# Reading the interface of a minibinder for Ivy

The target is an inhibitor of vertebrate lysozyme (Ivy) from unclassified Hyphomicrobiales, possibly a single domain of the protein.

Target sequence: MRRKFNMLLMAALGTAAFGLSVPSSASAQQPHQAFHDSYELTPVLVHDHVHSDPDGIWPQQTLNPPSGLGGSIYIARLNTPAGQWILSELVGAGCGLNGVCGFRLMFRKPDGTLVEKTEGDALVGATAYLTRDFKTLITDNNGPVQSPID

Starting binder: MSREEIMELLEKLYEAITEKDADAIDEYYDILHDQVEHGPSLSTLPGMEEVLSLIGENLEKALEAGPSEEQEKSFAAAKELLNHFAAEYIRETR

Predicted complex (target, then binder):
Amino acid sequence: MRRKFNMLLMAALGTAAFGLSVPSSASAQQPHQAFHDSYELTPVLVHDHVHSDPDGIWPQQTLNPPSGLGGSIYIARLNTPAGQWILSELVGAGCGLNGVCGFRLMFRKPDGTLVEKTEGDALVGATAYLTRDFKTLITDNNGPVQSPID
Amino acid sequence: MSREEIMELLEKLYEAITEKDADAIDEYYDILHDQVEHGPSLSTLPGMEEVLSLIGENLEKALEAGPSEEQEKSFAAAKELLNHFAAEYIRETR
């Protein structure tokens, strides 16, 4: 139930929306770099508004917030002879208004054991780079951010 | 509304919720609702109506509850959903 709409328009609201002559700065400046020796991980939507996680990476409280809306999960996978790397990003409770949400980088051993390698915040769906020595993940959080692994 | 105007609207609604400003909440929610129904950008994005509906439900509960623990929970849920809304919008329009 809402209160009656106040239909009185505020005529005096200057859309002084300009306070910062903020030119187009952010778009497109993805982490472009000469990482020829990096694997590219581009997470894609695999679950939308659901209460389950295909890899069991996110806690149930995170997947089932009090709001009732299930999280949306974006995943990139890299298979290696030693196991599978999984970059999982969750659109849900941990996001900011700037589109930055939590991620976890996991490694699944052949026996099914999951090991967390690193975590952080990144623009959902932006390409990340995992160095071939598996020691650094580079993500886009409105600019490149390096996360050390182990 | 342009992408920049939509982002500013989301920020204004978020601030209104934080300040518990009922009149501002109603104003900004109604503008956002119109954009999801009729706007040239938001009306084309799948799933945005569902998120917005839940935002509205929590805002209504919060405003009806008055100062209380229940109000705080409902406003917090609305802010989490608004963050979710913004993240999906940014992803789909990047």

The 94-residue binder meets the target mainly through its fourth helix. There, L81 and H84 rest on the target's L69, N83 hydrogen-bonds to the backbone of target C95, and R91 lies against target Y74. The third helix adds V51 and L54 around L69, while Y14 in the first touches target L97.

All structures and changes in binding here are computed, not measured. Each variant is built on and compared with the baseline, the best design so far.

## D30->M/G47->L/R94->W

Binder D30 has no steady contact, G47 grazes target H49, and R94 hydrogen-bonds to the backbone of target V124. Should this variant bind worse than the baseline?

Result: Yes, predicted binding is far worse. L47 packs on H49, W94 meets target L123, and M30 stays free. The binder shifts, losing E50's hydrogen bond to H49 and L81's contact with L69. Those losses may outweigh the new packing, though no single mutation can be blamed.

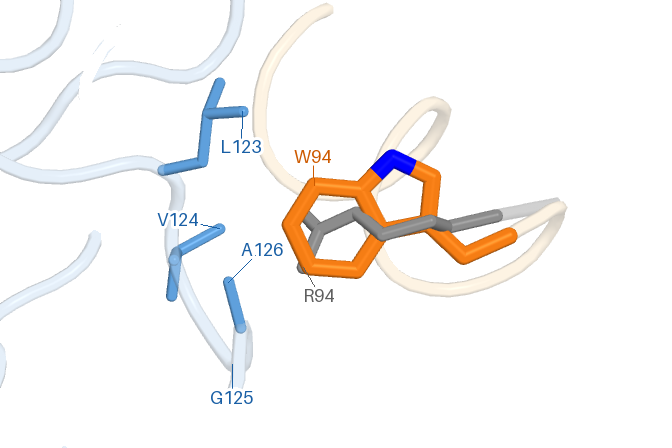
R94->W near target L123 and V124, with the old side chain gray, the new one orange and target residues blue. Throughout, dashed lines are the polar contacts of just the one model drawn; the text follows the consensus of the predictions, so the two can differ.

## E8->K/E64->Q/L81->D

Binder E8 and E64 have no steady partners, while L81 packs on target S67 and L69. Do these mutations improve the modelled fit?

Result: No, predicted binding worsens. D81 hydrogen-bonds to S67 but leaves L69, and the shifted binder loses E50's bond to H49. With K8 and Q64 making no contact, the likeliest cause is a charge placed beside a hydrophobic leucine.

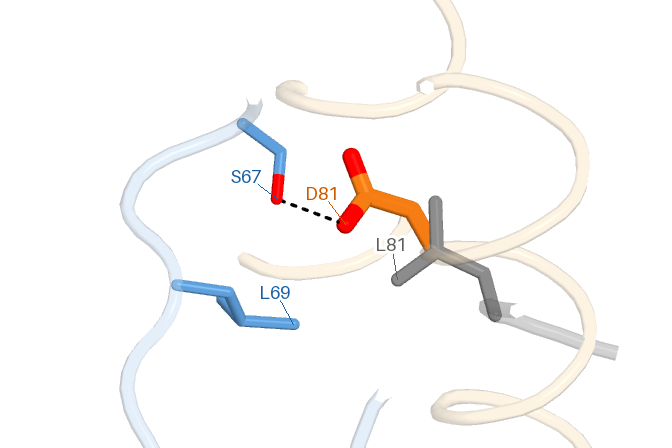
L81->D beside target S67 and L69.

## D23->E

Binder D23, in the second helix, makes no lasting contact. Is a longer acid expected to enhance binding?

Result: No, predicted binding is about the same. The pose moves, but E23 also finds no partner, so the baseline stands.

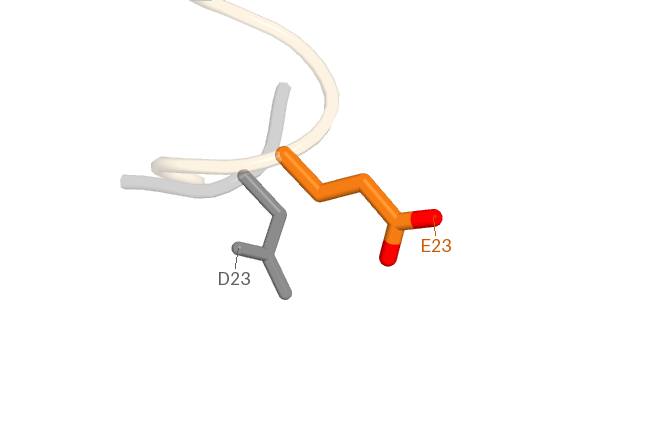
D23->E, with no target residue close enough to draw.

## D21->N/L63->F/R94->W

Binder D21 and L63 have no steady contacts, and R94 bonds to the backbone of target V124. In deciding what to keep, should we expect weaker binding?

Result: No, it is predicted to bind better, and all three mutations enter the baseline. F63 packs on target F5 and M10, while N21 and W94 make no steady contact. In the shifted pose, binder I25 and D26 also reach F5 and K4 near the target's N-terminus. A new hydrophobic patch around F5 plausibly explains the gain, but the mutations are not tested separately.

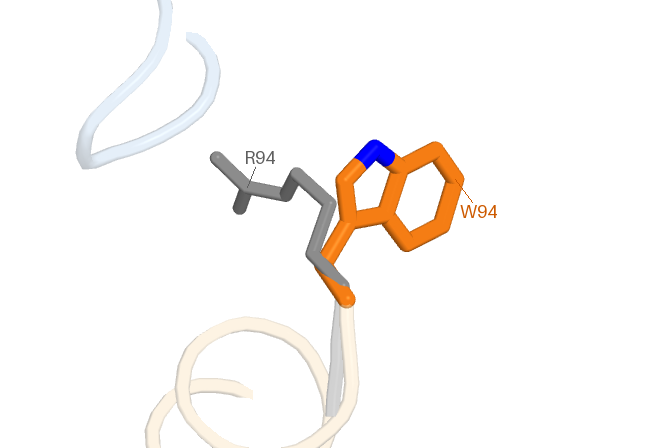
R94->W, with no target residue near enough to show.

## D23->E

In the new baseline, binder D23 hydrogen-bonds to target N6. Does glutamate improve the computed complementarity here?

Result: No, predicted binding is essentially unchanged. E23 only brushes N6, which suggests that the hydrogen bond contributes little.

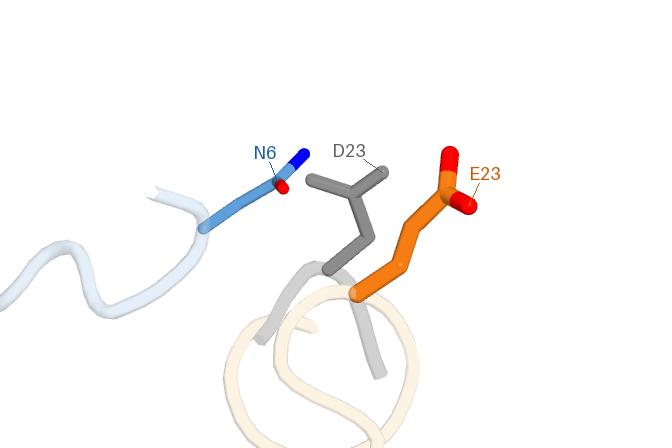
D23->E beside target N6.

## D23->E/E37->M/R91->Y

Binder D23 bonds to target N6, E37 grazes target M1, and R91 packs on target Y74, V124 and G125. Does this variant enhance predicted binding?

Result: No, it reduces predicted binding. E23 rests on N6, M37 has no partner, and Y91 lies against target N98, G99 and L123, away from Y74. Binder I90 loses N98, and Y29 loses its bond to target R3. Since D23->E alone is neutral, the cost probably comes from the other mutations or the combination.

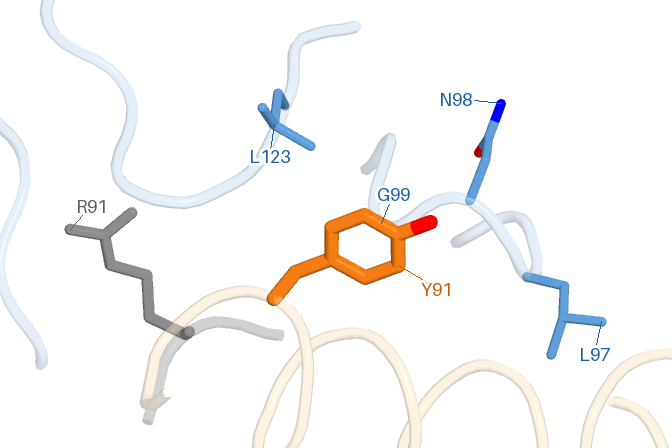
R91->Y near target L97, N98, G99 and L123.

## T18->V/N83->L/R91->K

Binder T18 is free of steady contact, N83 hydrogen-bonds to the backbone of target C95 and L97, and R91 rests on target Y74, V124 and G125. Should this variant bind more weakly?

Result: Yes, predicted binding is far worse, and no reliable pose emerges. Leucine cannot make the side-chain hydrogen bonds of asparagine, and lysine lacks arginine's flat end. Either loss could matter.

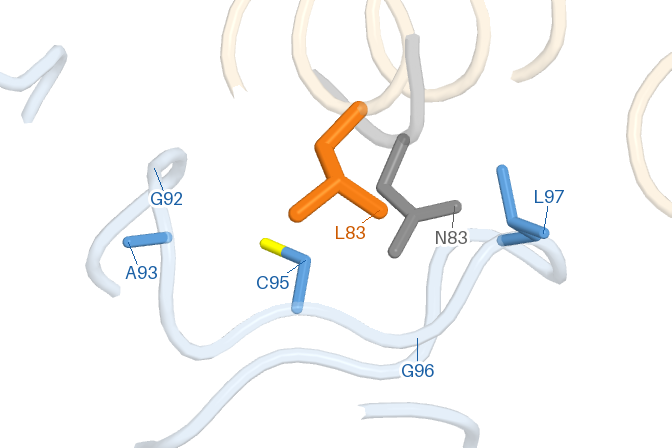
N83->L beside target C95, G96 and L97.

## L10->Y/E15->D/L59->H

Binder L10 lightly touches target L97, E15 has no steady partner, and L59 packs on target F5. Does the modelled interface improve?

Result: No, predicted binding falls sharply, and the binder cannot be placed with confidence. A polar histidine may suit F5 poorly, or the bulky tyrosine may disturb the binder's own packing.

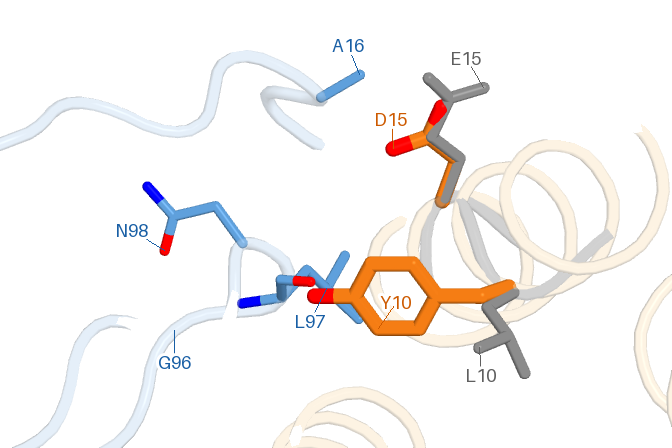
L10->Y and E15->D on the baseline's pose, with target A16, G96, L97 and N98.

## E11->Y/L81->I/I90->V

Binder E11 skims target L97, L81 sits on target S67 and L69, and I90 touches target N98. Are these mutations expected to strengthen binding?

Result: No, predicted binding is much weaker, with no dependable pose. Isoleucine branches closer to the backbone than leucine, and valine shortens the reach toward N98. Shape may therefore matter as well as hydrophobicity, although Y11 could also be responsible.

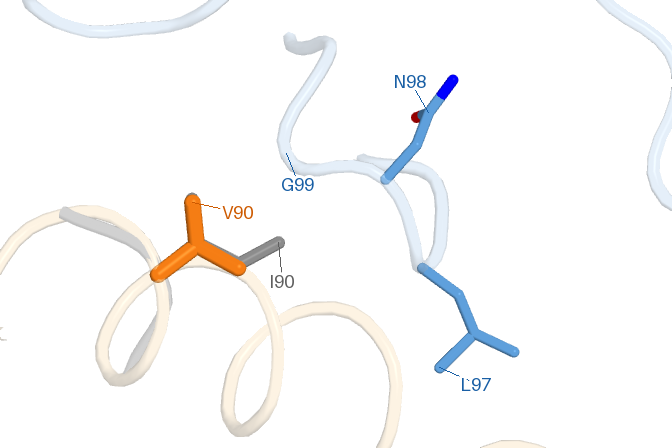
I90->V on the baseline's pose, near target L97, N98 and G99.

## P40->A

Binder P40 sits in a loop without steady target contact. Should alanine make predicted binding worse?

Result: No, it comes out about the same as the baseline. The pose shifts, but A40 stays clear of the target, and proline's rigidity appears dispensable here.

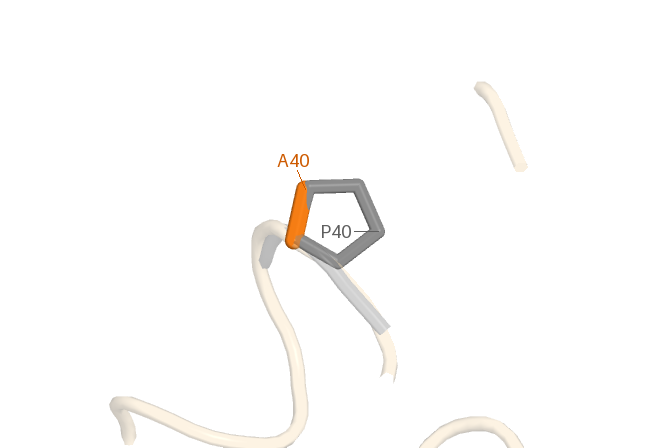
P40->A, with no target residue within drawing range.

## E11->R/A22->S/V51->P

Binder E11 grazes target L97, A22 packs on target N6, and V51 packs on target L69. Does the computed fit improve?

Result: No, predicted binding hardly changes. R11 still grazes L97, S22 brushes target M7, and P51 only lightly touches H49 and L69. Several contacts with target R2 and R3 vanish, including binder D30's salt bridge, suggesting that they carry little weight.

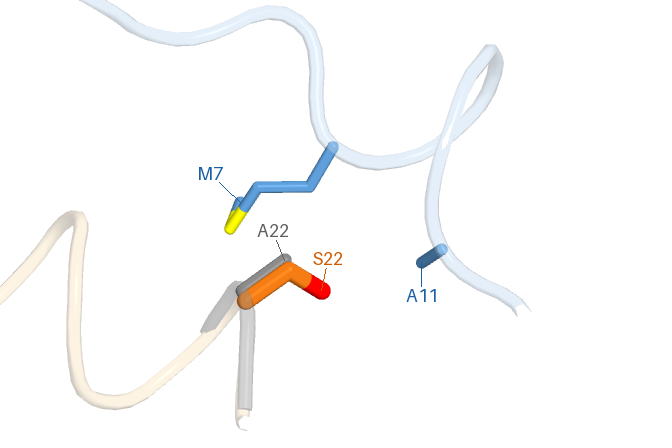
A22->S near target M7 and A11.

## K20->G

Binder K20 is a loop residue with no regular partner. Does removing its side chain enhance predicted binding?

Result: No, predicted binding is much as before. G20 makes no contact, and binder Y29 and S53 lose hydrogen bonds to target R3 at no apparent cost.

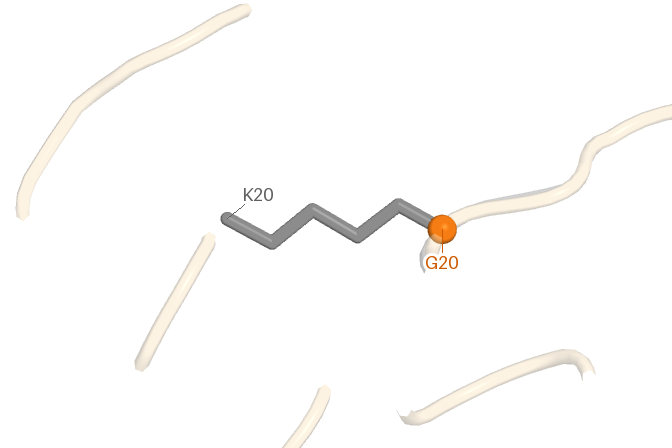
K20->G, with no target residue close enough to appear.

## Y14->P

Binder Y14 packs on target L97 from the first helix. Should we expect this variant to bind less well?

Result: Yes, predicted binding is far worse, with no trustworthy pose. Proline removes the aromatic surface and lacks the backbone NH that a helix needs, so both contact and fold may suffer.

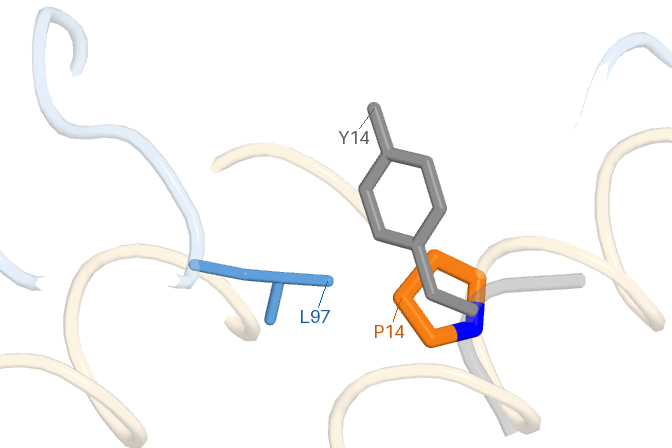
Y14->P on the baseline's pose, beside target L97.

## E92->M

Binder E92 just reaches target L45 and Y74. Does methionine improve the modelled complementarity?

Result: No, predicted binding worsens. M92 makes no steady contact, and as the binder shifts, E50 loses its bond to H49 and R91 leaves G125. The cost may lie in that movement, though the contacts do not explain its cause.

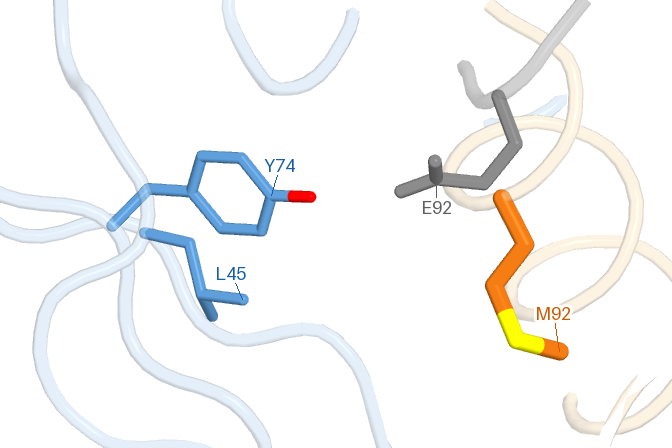
E92->M near target L45 and Y74.

## R91->Y

Binder R91 packs on target Y74, V124 and G125. Is tyrosine, on its own, expected to enhance binding?

Result: Yes, predicted binding is far better, and Y91 joins the baseline. It packs on Y74 and G125, where a rigid aromatic ring probably fits better than a flexible, charged chain. The gain comes despite lost contacts with target M1 and R3. Alongside D23->E/E37->M, this tyrosine sits away from Y74, so its benefit seems to depend on placement.

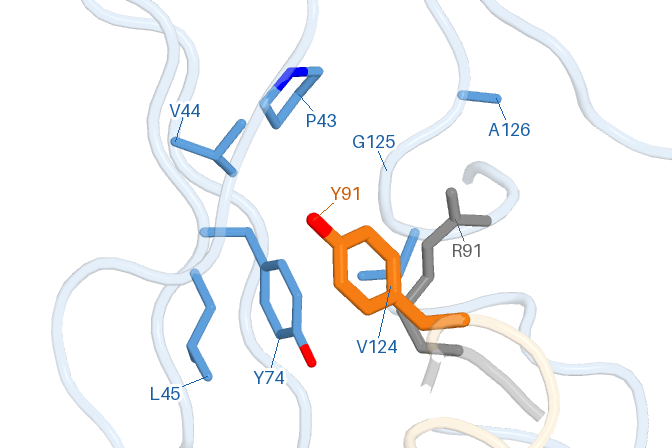
R91->Y among target L45, Y74, V124 and G125.

## E64->G

Binder E64, in the third helix, has no steady contact. Should glycine weaken predicted binding?

Result: No, it stays about level with the baseline, which is retained. The pose shifts, but G64 also has no partner.

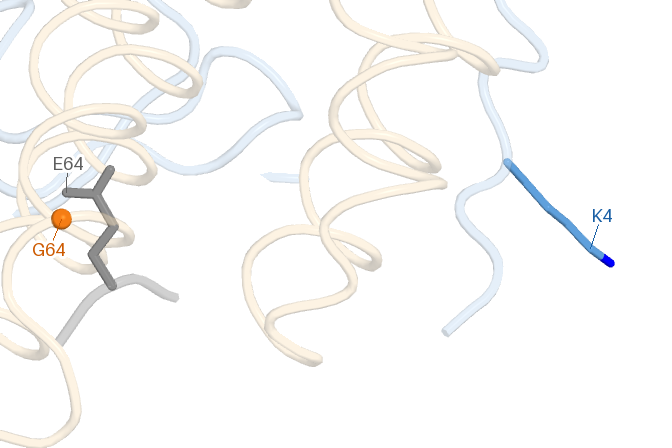
E64->G near target K4.

## What this target wants

The best design carries D21->N/L63->F/R91->Y/R94->W. It has a confidently modelled interface and is predicted to bind far better than the start.

Final binder: MSREEIMELLEKLYEAITEKNADAIDEYYDILHDQVEHGPSLSTLPGMEEVLSLIGENLEKAFEAGPSEEQEKSFAAAKELLNHFAAEYIYETW

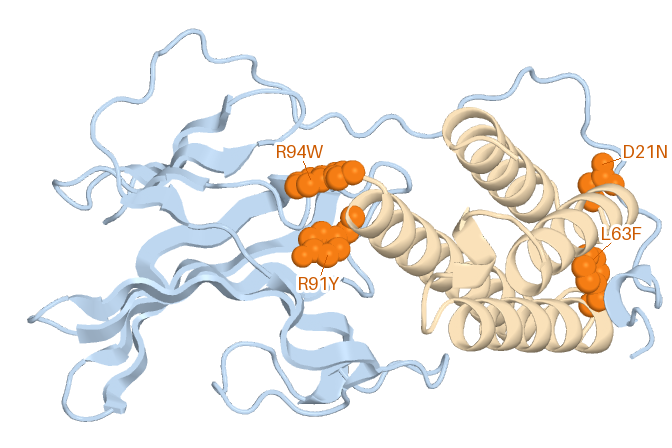
The final complex, with the target pale blue, the binder pale orange and the changed side chains as orange spheres.

The predictions favor tyrosine at binder position 91, against target Y74 and G125, the only gain traced to a single mutation. They also favor a largely hydrophobic patch around target F5, where F63 joins I25, Y29 and L59. W94 ends up on target L123, G125 and A126, but its own contribution is uncertain.

The favored designs keep L81, L54 and H84 around target L69, Y14 on target L97, and I90 on target N98. They also keep N83's amide bonded to the backbone of target C95 and L97, and E50 and E88 bonded to target H49. Support for several of these comes only from combined mutations or from the modelled contacts.

The predictions argue against proline at binder position 14 and methionine at 92 and, less directly, against a charge or altered branching at 81 and a nonpolar residue at 83. The changes tried at binder positions 20, 23, 40 and 64 offer little, as do hydrogen bonds to target R3 and N6.